A nanobody against a cyanobacterial PadR domain protein

The surface covered by the nanobody ran across helices, strands and loops of a PadR N-terminal domain-containing transcription regulator from Cyanophyceae. All structures and effects on binding described here came from computation rather than experiment.

Target sequence, possibly a single domain of the protein: MKCTLNQYCPDSGGDQNPNNGGNPHVINSAEPVSRAVPKPVSITPNEELVLLSLQNKELYGLQIIESIADASGGHRKLRIGSLYPTLHSLEEKGLIKSRWGDERPDDRGGARRRYYHLTQLGERTISSIQEFRHNLLHWKPV

Starting nanobody: QVQLQESGGGLVQAGGSLRLSCAASGNIRLSDDSGWYRQAPGKEREFVAAILADGKIYYADSVKGRFTISRDNAKNTVYLQMNSLKPEDTAVYYCASWGDMYWGQGTQVTVSS

This is the structural model for those sequences.
Amino acid sequence: MKCTLNQYCPDSGGDQNPNNGGNPHVINSAEPVSRAVPKPVSITPNEELVLLSLQNKELYGLQIIESIADASGGHRKLRIGSLYPTLHSLEEKGLIKSRWGDERPDDRGGARRRYYHLTQLGERTISSIQEFRHNLLHWKPV
Amino acid sequence: QVQLQESGGGLVQAGGSLRLSCAASGNIRLSDDSGWYRQAPGKEREFVAAILADGKIYYADSVKGRFTISRDNAKNTVYLQMNSLKPEDTAVYYCASWGDMYWGQGTQVTVSS
């Protein structure tokens, strides 16, 4: 079960188990809710947009901005001033990594770009958010 | 050892001008995407201006028409010419290397009314 299940199960539940603990406490009859999977890293809306733009892709900063703007028909934009704080935060969270591109062999004279890609943790994080949104959209009242 | 060095800050009266410089050394290349940010006390860091590797230039709305970013790749240096300064421009100004995720130590700009 993915991280979405952790979102529903915040209870520290009781256990009907008599055990070696020896304390008679009130127990809810159900097993305590436990976290089978660690909670995903918390991310901001701008961070989510960047992670989405990097799925199955490696992009440099301007391409990230362009992809978000193009996908929304120009209605949603990551401002250039927000780009690098967002990338910095994602890298600190271990959700993306970067490398220098190979556009030029000359380290000082060329327009070399820095490319970003998702880490394995980044992939899992964005997938779990997408799964949660899917489950929420299809949830039905009893 | 400083890899990004800002200079040119100081105290200036409203309406005045200052020119900030940022020189990079070591492996930092200001010919890549680079720019300026500022931070006033108690406020979040704010974008000021950027000059990208392909030469595209961007400004925050609050400084458009008053500030000019430029770059000298041979000197590995980026400049910010600040004209028509206002008290709201008072902040520590930081040079940033986009690709290296480095910020300089900053230079204080104080605009008195």

Residues are numbered sequentially along each chain, without an antibody numbering scheme. The target's helices offered the hydrophobic and aromatic side chains of Leu62, Ile80, Tyr84 and His88. Its strands supplied Trp100 and Arg114, and a loop added Gly110, Ala111, Arg112 and Arg113. Each variant was made from, and compared with, the working design, the best one up to that point.

The first variant, p.Gly99Arg, replaced a CDR3 glycine whose backbone was hydrogen bonded to target Arg114. It was predicted to impair binding and was dropped. No reliable pose emerged, although a positive charge so near the target's arginines may have been unwelcome.

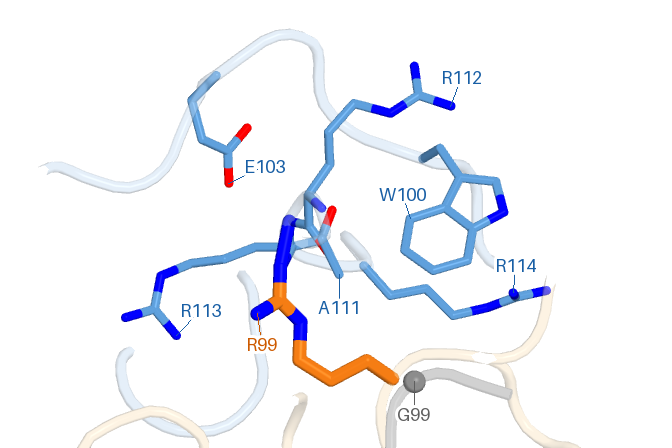
The p.Gly99Arg substitution near target Trp100, Arg112 and Arg114, with the old side chain gray, the new one orange and target residues blue. These views use one predicted model apiece and draw its polar contacts as dashes; the text follows the consensus of the predictions, so the two can differ.

In CDR1, p.Gly26Ser altered a residue with no stable contact to the target. Predicted affinity was lower, and the glycine stayed. The variant's placement was uncertain, and contacts offered no explanation.

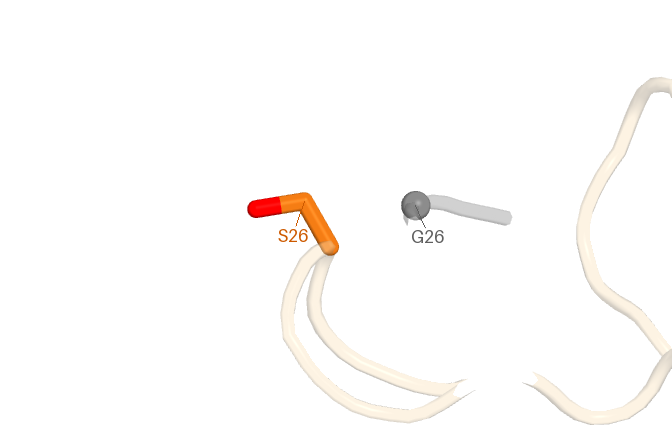
The p.Gly26Ser substitution, with no target residue near enough to be drawn.

The combination p.Arg29His/p.Asp32Asn/p.Gly99Tyr spanned CDR1 and CDR3. Binder Arg29 had lain against target Arg112, despite their like charges, and hydrogen bonded to the Gly110 backbone. Binder Asp32 had rested on target Trp100, and Gly99 had bonded to Arg114. The set was predicted to be harmless but brought no gain and was not kept. Without a dependable pose, small effects could not be told from effects that cancelled.

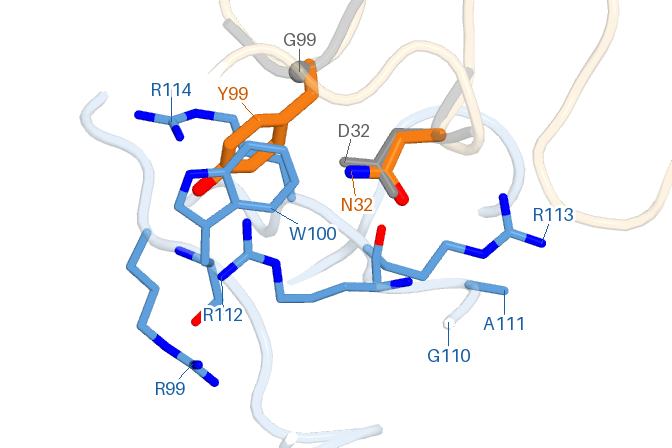
The p.Gly99Tyr and p.Asp32Asn substitutions near target Trp100, Arg112 and Arg114.

With p.Leu52Ala/p.Trp98Ile/p.Asp100Met, the binder gave up a CDR2 leucine that touched target Leu62 and Ile80, a CDR3 tryptophan on Tyr84, and an aspartate that grazed Trp100 and Arg114. This variant was expected to reduce affinity and was set aside. Its pose was unresolved. Shrinking two hydrophobic side chains may have weakened packing against the helices, but no single substitution could be blamed.

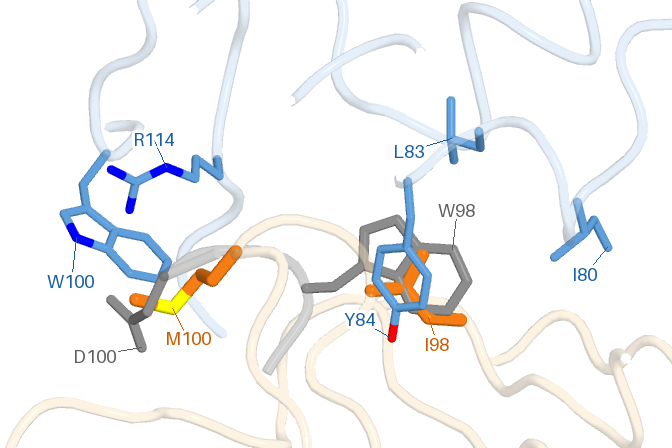
The p.Trp98Ile and p.Asp100Met substitutions near target Ile80, Tyr84, Trp100 and Arg114.

The CDR2 substitution p.Asp54Ile removed a salt bridge to target Arg113. Predicted affinity was far higher, and this became the working design. Ile54 found no lasting partner, the nanobody shifted, and its Leu52 lost touch with target Ile80, so the contacts did not account for the gain. Exposed salt bridges often contribute little because water competes for both charges, and this one may have held the binder in a less favorable position.

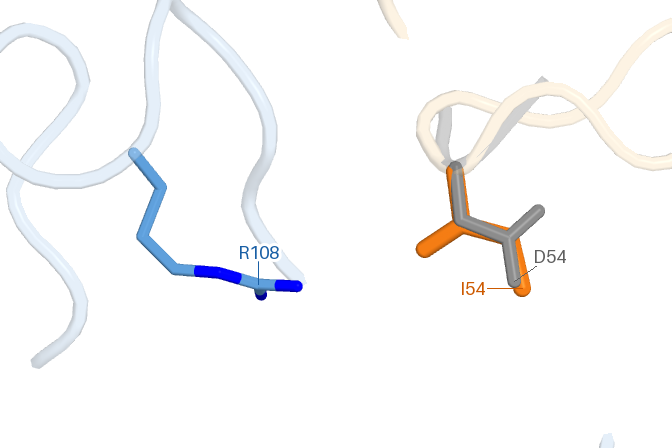
The p.Asp54Ile substitution near target Arg108, with the old binder laid onto the new pose.

At the end of CDR3, p.Tyr102Phe changed a residue whose backbone was hydrogen bonded to target Tyr84. Predicted affinity was essentially unchanged, and tyrosine was retained. Phenylalanine made the same bond, as was reasonable for an interaction that did not involve the side-chain hydroxyl.

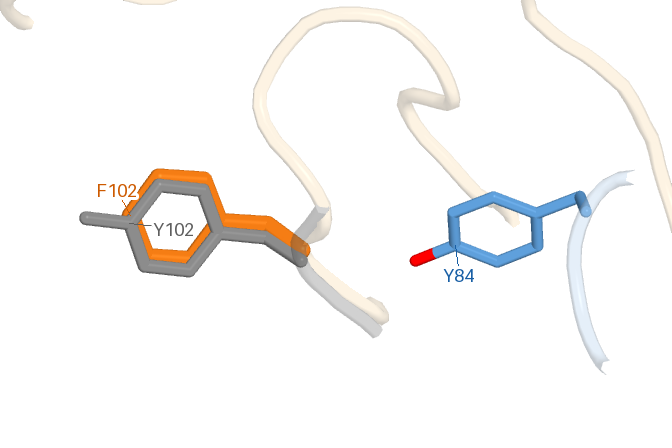
The p.Tyr102Phe substitution beside target Tyr84.

Next came p.Tyr58Phe/p.Trp98Leu/p.Asp100Gly. Tyr58 in CDR2 had covered target Ile80, Trp98 had reached both Ile80 and Tyr84, and Asp100 had only brushed target Trp100. Together the substitutions were expected to enhance affinity, and all three entered the working design. In a shifted pose, Phe58 stayed on Ile80, Leu98 kept only Tyr84, and Gly100 lightly touched His88, while binder Met101 left target Leu87. Less bulk and polarity may have helped the binder settle against the helices, though the credit belonged to the group.

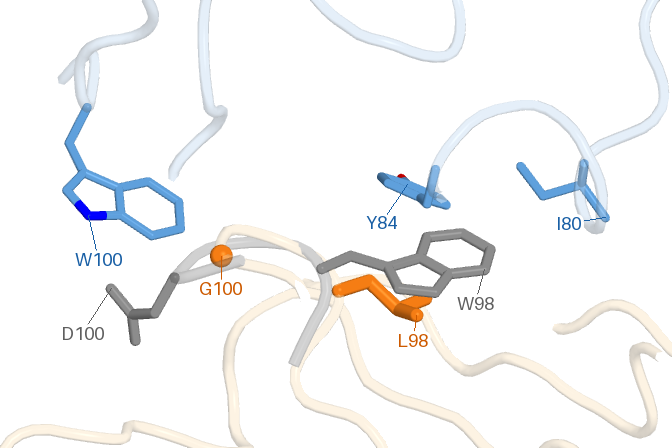
The p.Trp98Leu and p.Asp100Gly substitutions near target Ile80, Tyr84 and Trp100.

The variant p.Arg29Lys/p.Asp32Glu/p.Phe58Leu conserved the chemical class of each residue. Arg29 had contacted target Gly110 and Arg112, Asp32 by now lay against Trp100 and formed a salt bridge with Arg112, and Phe58 sat on Ile80. It was predicted to impair binding severely and was discarded. No trustworthy pose was obtained. Preserving charge and hydrophobicity was apparently not enough, which suggested that length or shape mattered at one or more of these sites.

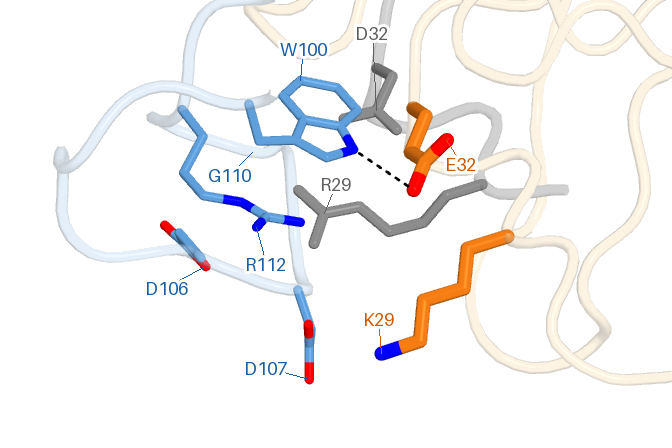
The p.Asp32Glu and p.Arg29Lys substitutions near target Trp100, Gly110 and Arg112.

In p.Arg29Lys/p.Ala53Asn/p.Leu98Ile, the same arginine was exchanged along with a CDR2 alanine touching target Ala111 and the leucine on Tyr84. The result was far inferior by the score, and the working design stood. The complex was again poorly defined. Lys29 was common to this variant and the previous one, but its companions prevented a verdict on lysine itself.

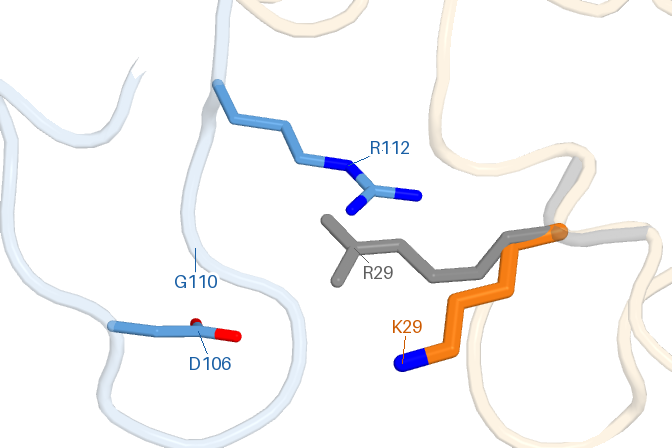
The p.Arg29Lys substitution near target Asp106, Gly110 and Arg112.

The single substitution p.Ala53Ser added a hydroxyl to the side chain that met target Ala111. It was predicted to be neither helpful nor harmful and was not adopted. The pose moved, and Ser53 hydrogen bonded to the backbone of target Arg112. A polar bond seemed to have replaced a small nonpolar contact of similar worth.

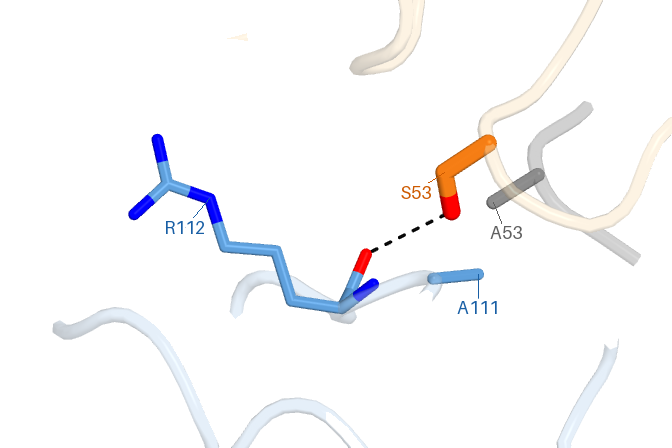
The p.Ala53Ser substitution beside target Ala111 and Arg112.

With p.Gly99Ile, a branched hydrocarbon replaced the glycine that bonded through its backbone to target Arg114. This was predicted to improve binding, and the working design acquired it. The nanobody repositioned, Ile99 packed against target Trp100 and Arg114, and binder Gly100 gained a backbone hydrogen bond to His88. An indole ring and the aliphatic stem of an arginine both offer nonpolar surface. Isoleucine probably covered that surface without bringing the charge that arginine had introduced at this position.

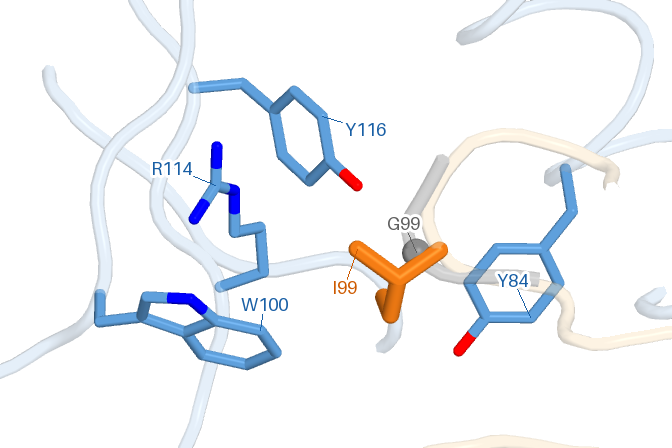
The p.Gly99Ile substitution among target Tyr84, Trp100, Arg114 and Tyr116.

The substitution p.Arg29Phe put an aromatic ring in place of the CDR1 arginine that engaged the target's Gly110 backbone and Arg112. It was expected to reduce affinity, so arginine remained. Phe29 made no persistent contact. Its ring could not supply a side-chain hydrogen bond, and losing the arginine's hold on the loop apparently outweighed any relief from charge repulsion.

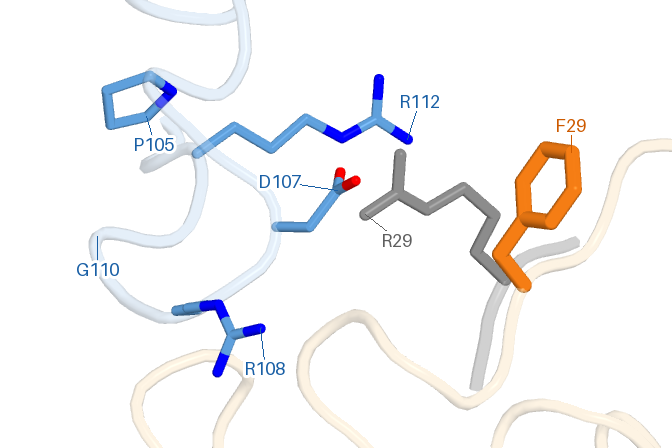
The p.Arg29Phe substitution near target Asp107, Gly110 and Arg112.

In p.Ser31Asn/p.Leu98Phe/p.Ile99Leu, a CDR1 serine with no regular partner was changed together with the CDR3 residues lying on target Tyr84 and on Trp100 and Arg114. Predicted affinity was much lower, and none of the three was kept. Phe98 and Leu99 retained their predecessors' partners, Asn31 skimmed target Gly109 and Gly110, and binder Arg29 no longer packed against Arg112. Either a poorer CDR3 fit or a disturbed CDR1 could have been responsible.

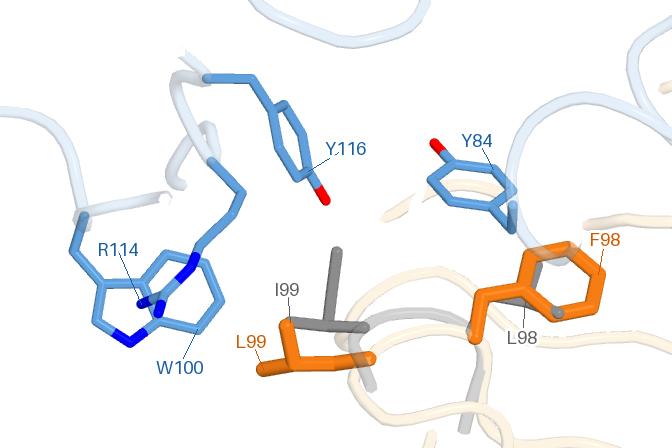
The p.Ile99Leu and p.Leu98Phe substitutions near target Tyr84, Trp100, Arg114 and Tyr116.

On its own, p.Leu98Ile exchanged the leucine on target Tyr84 for its isomer. The change was predicted to be very harmful and was rejected. Ile98 still touched Tyr84, but binder Asp33 and Leu52 both lost their packing against that ring, and a new contact between binder Ile54 and target Ala111 did not compensate. Branching closer to the backbone probably upset the way these residues fitted around the tyrosine. It may also have contributed to the losses in both earlier variants carrying Ile98.

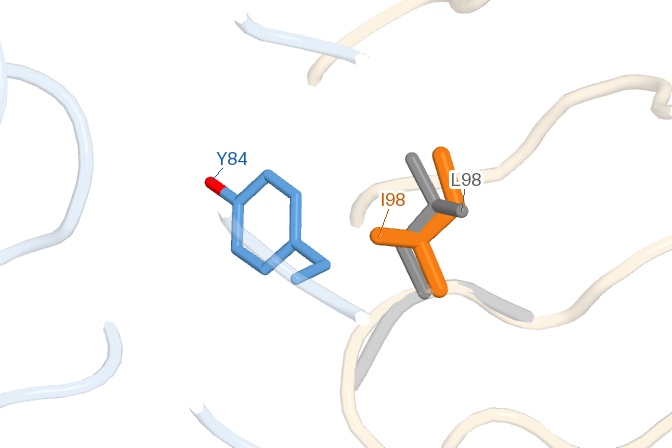
The p.Leu98Ile substitution beside target Tyr84.

The substitution p.Asp32Ala trimmed the CDR1 aspartate that lay against target Trp100 and paired with Arg112. The variant was inferior by the score and went no further. Ala32 scarcely reached Trp100, the salt bridge was gone, and binder Arg29 parted from Arg112. The carboxylate had plausibly offset the repulsion between the two arginines and allowed them to lie together.

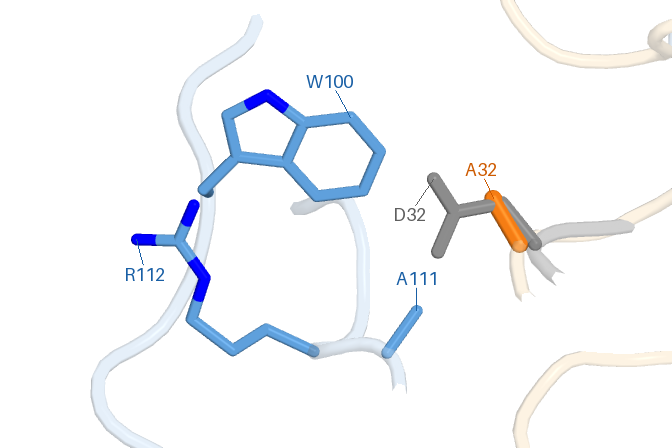
The p.Asp32Ala substitution near target Trp100, Ala111 and Arg112.

The combination p.Ser31Glu/p.Asp32Ile/p.Leu52Phe replaced the unengaged serine, the same aspartate, and the CDR2 leucine that now touched target Leu62 and Tyr84. It was expected to reduce affinity greatly, leaving the working design unchanged. Glu31 found no partner, Ile32 kept only Trp100, and Arg29 again left Arg112. In a shifted pose, Phe52 added target Ile80 to its contacts and binder Ile99 reached Tyr84. The extra packing seemed unable to offset the lost salt bridge, and the larger ring may have carried its own cost.

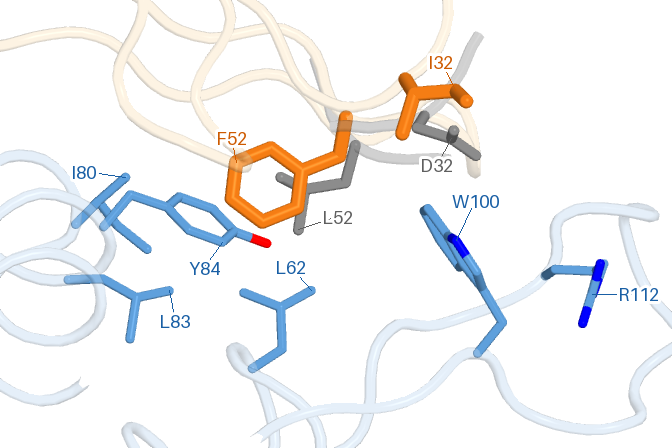
The p.Leu52Phe and p.Asp32Ile substitutions near target Leu62, Ile80, Tyr84, Trp100 and Arg112.

With p.Asp32Tyr, the aspartate between target Trp100 and Arg112 gave way to an aromatic residue. Predicted affinity was lower, and aspartate was retained. Tyr32 lay against Trp100, but neither it nor binder Arg29 held Arg112. Since small and large neutral residues had both cost those contacts, the missing charge was a likelier cause than size.

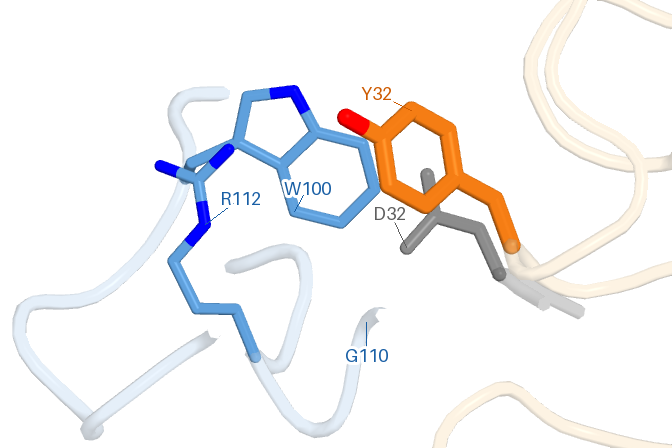
The p.Asp32Tyr substitution near target Trp100, Gly110 and Arg112.

The substitution p.Leu52Tyr enlarged the side chain resting on target Leu62 and Tyr84. It was predicted to impair binding markedly and was not carried forward. Tyr52 kept both partners and added Ile80, the pose shifted, and binder Ile99 met Tyr84, much as in the Phe52 variant. An aromatic ring here probably pushed the nanobody out of its preferred position even while touching more of the target.

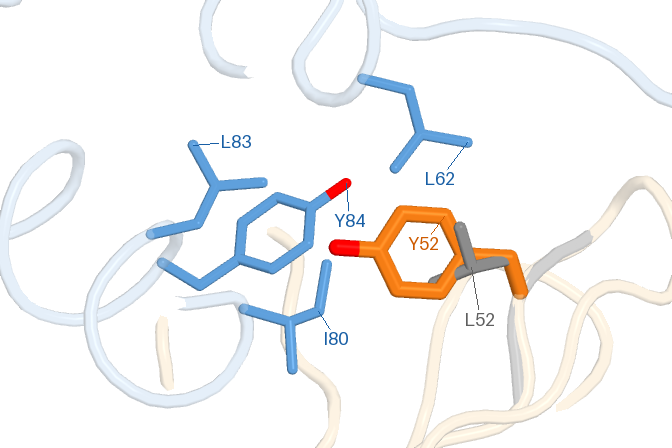
The p.Leu52Tyr substitution among target Leu62, Ile80, Leu83 and Tyr84, with the old binder laid onto the new pose.

The best design overall carried p.Asp54Ile/p.Tyr58Phe/p.Trp98Leu/p.Gly99Ile/p.Asp100Gly. Its predicted affinity was far higher than that of the starting nanobody, and its interface was modelled with confidence.

Final nanobody: QVQLQESGGGLVQAGGSLRLSCAASGNIRLSDDSGWYRQAPGKEREFVAAILAIGKIFYADSVKGRFTISRDNAKNTVYLQMNSLKPEDTAVYYCASLIGMYWGQGTQVTVSS

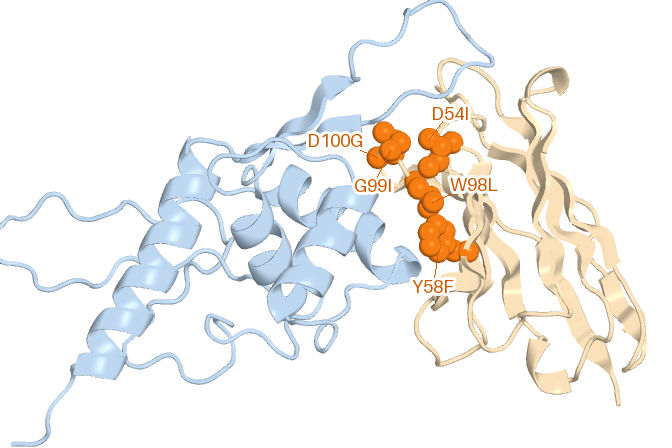
The final complex, with the target pale blue, the binder pale orange and the side chains that differ from the start shown as orange spheres.

Against the target's helices, the predictions favored a closely fitted, largely hydrophobic surface. Target Tyr84 was its center, surrounded by binder Leu52, Leu98, Met101 and the hydrogen-bonding Asp33. Phe58 covered target Leu62 and Ile80, framework Phe47 and Tyr37 engaged the Ile80 and Gly81 stretch, and the Gly100 backbone bonded to His88. Leucine suited binder positions 52 and 98, whereas tyrosine at 52 and isoleucine at 98 were each strongly disfavored.

Against the strands and loop, the predictions favored isoleucine at binder position 99 to cover target Trp100 and Arg114, aspartate at 32 to pair with Arg112, and arginine at 29 to hold the Gly110 backbone. Position 53 accepted alanine or serine, and 54 did much better with isoleucine than with aspartate despite losing a salt bridge. They argued against arginine at 99, phenylalanine at 29, serine at 26, and neutral replacements for Asp32 once its salt bridge had formed.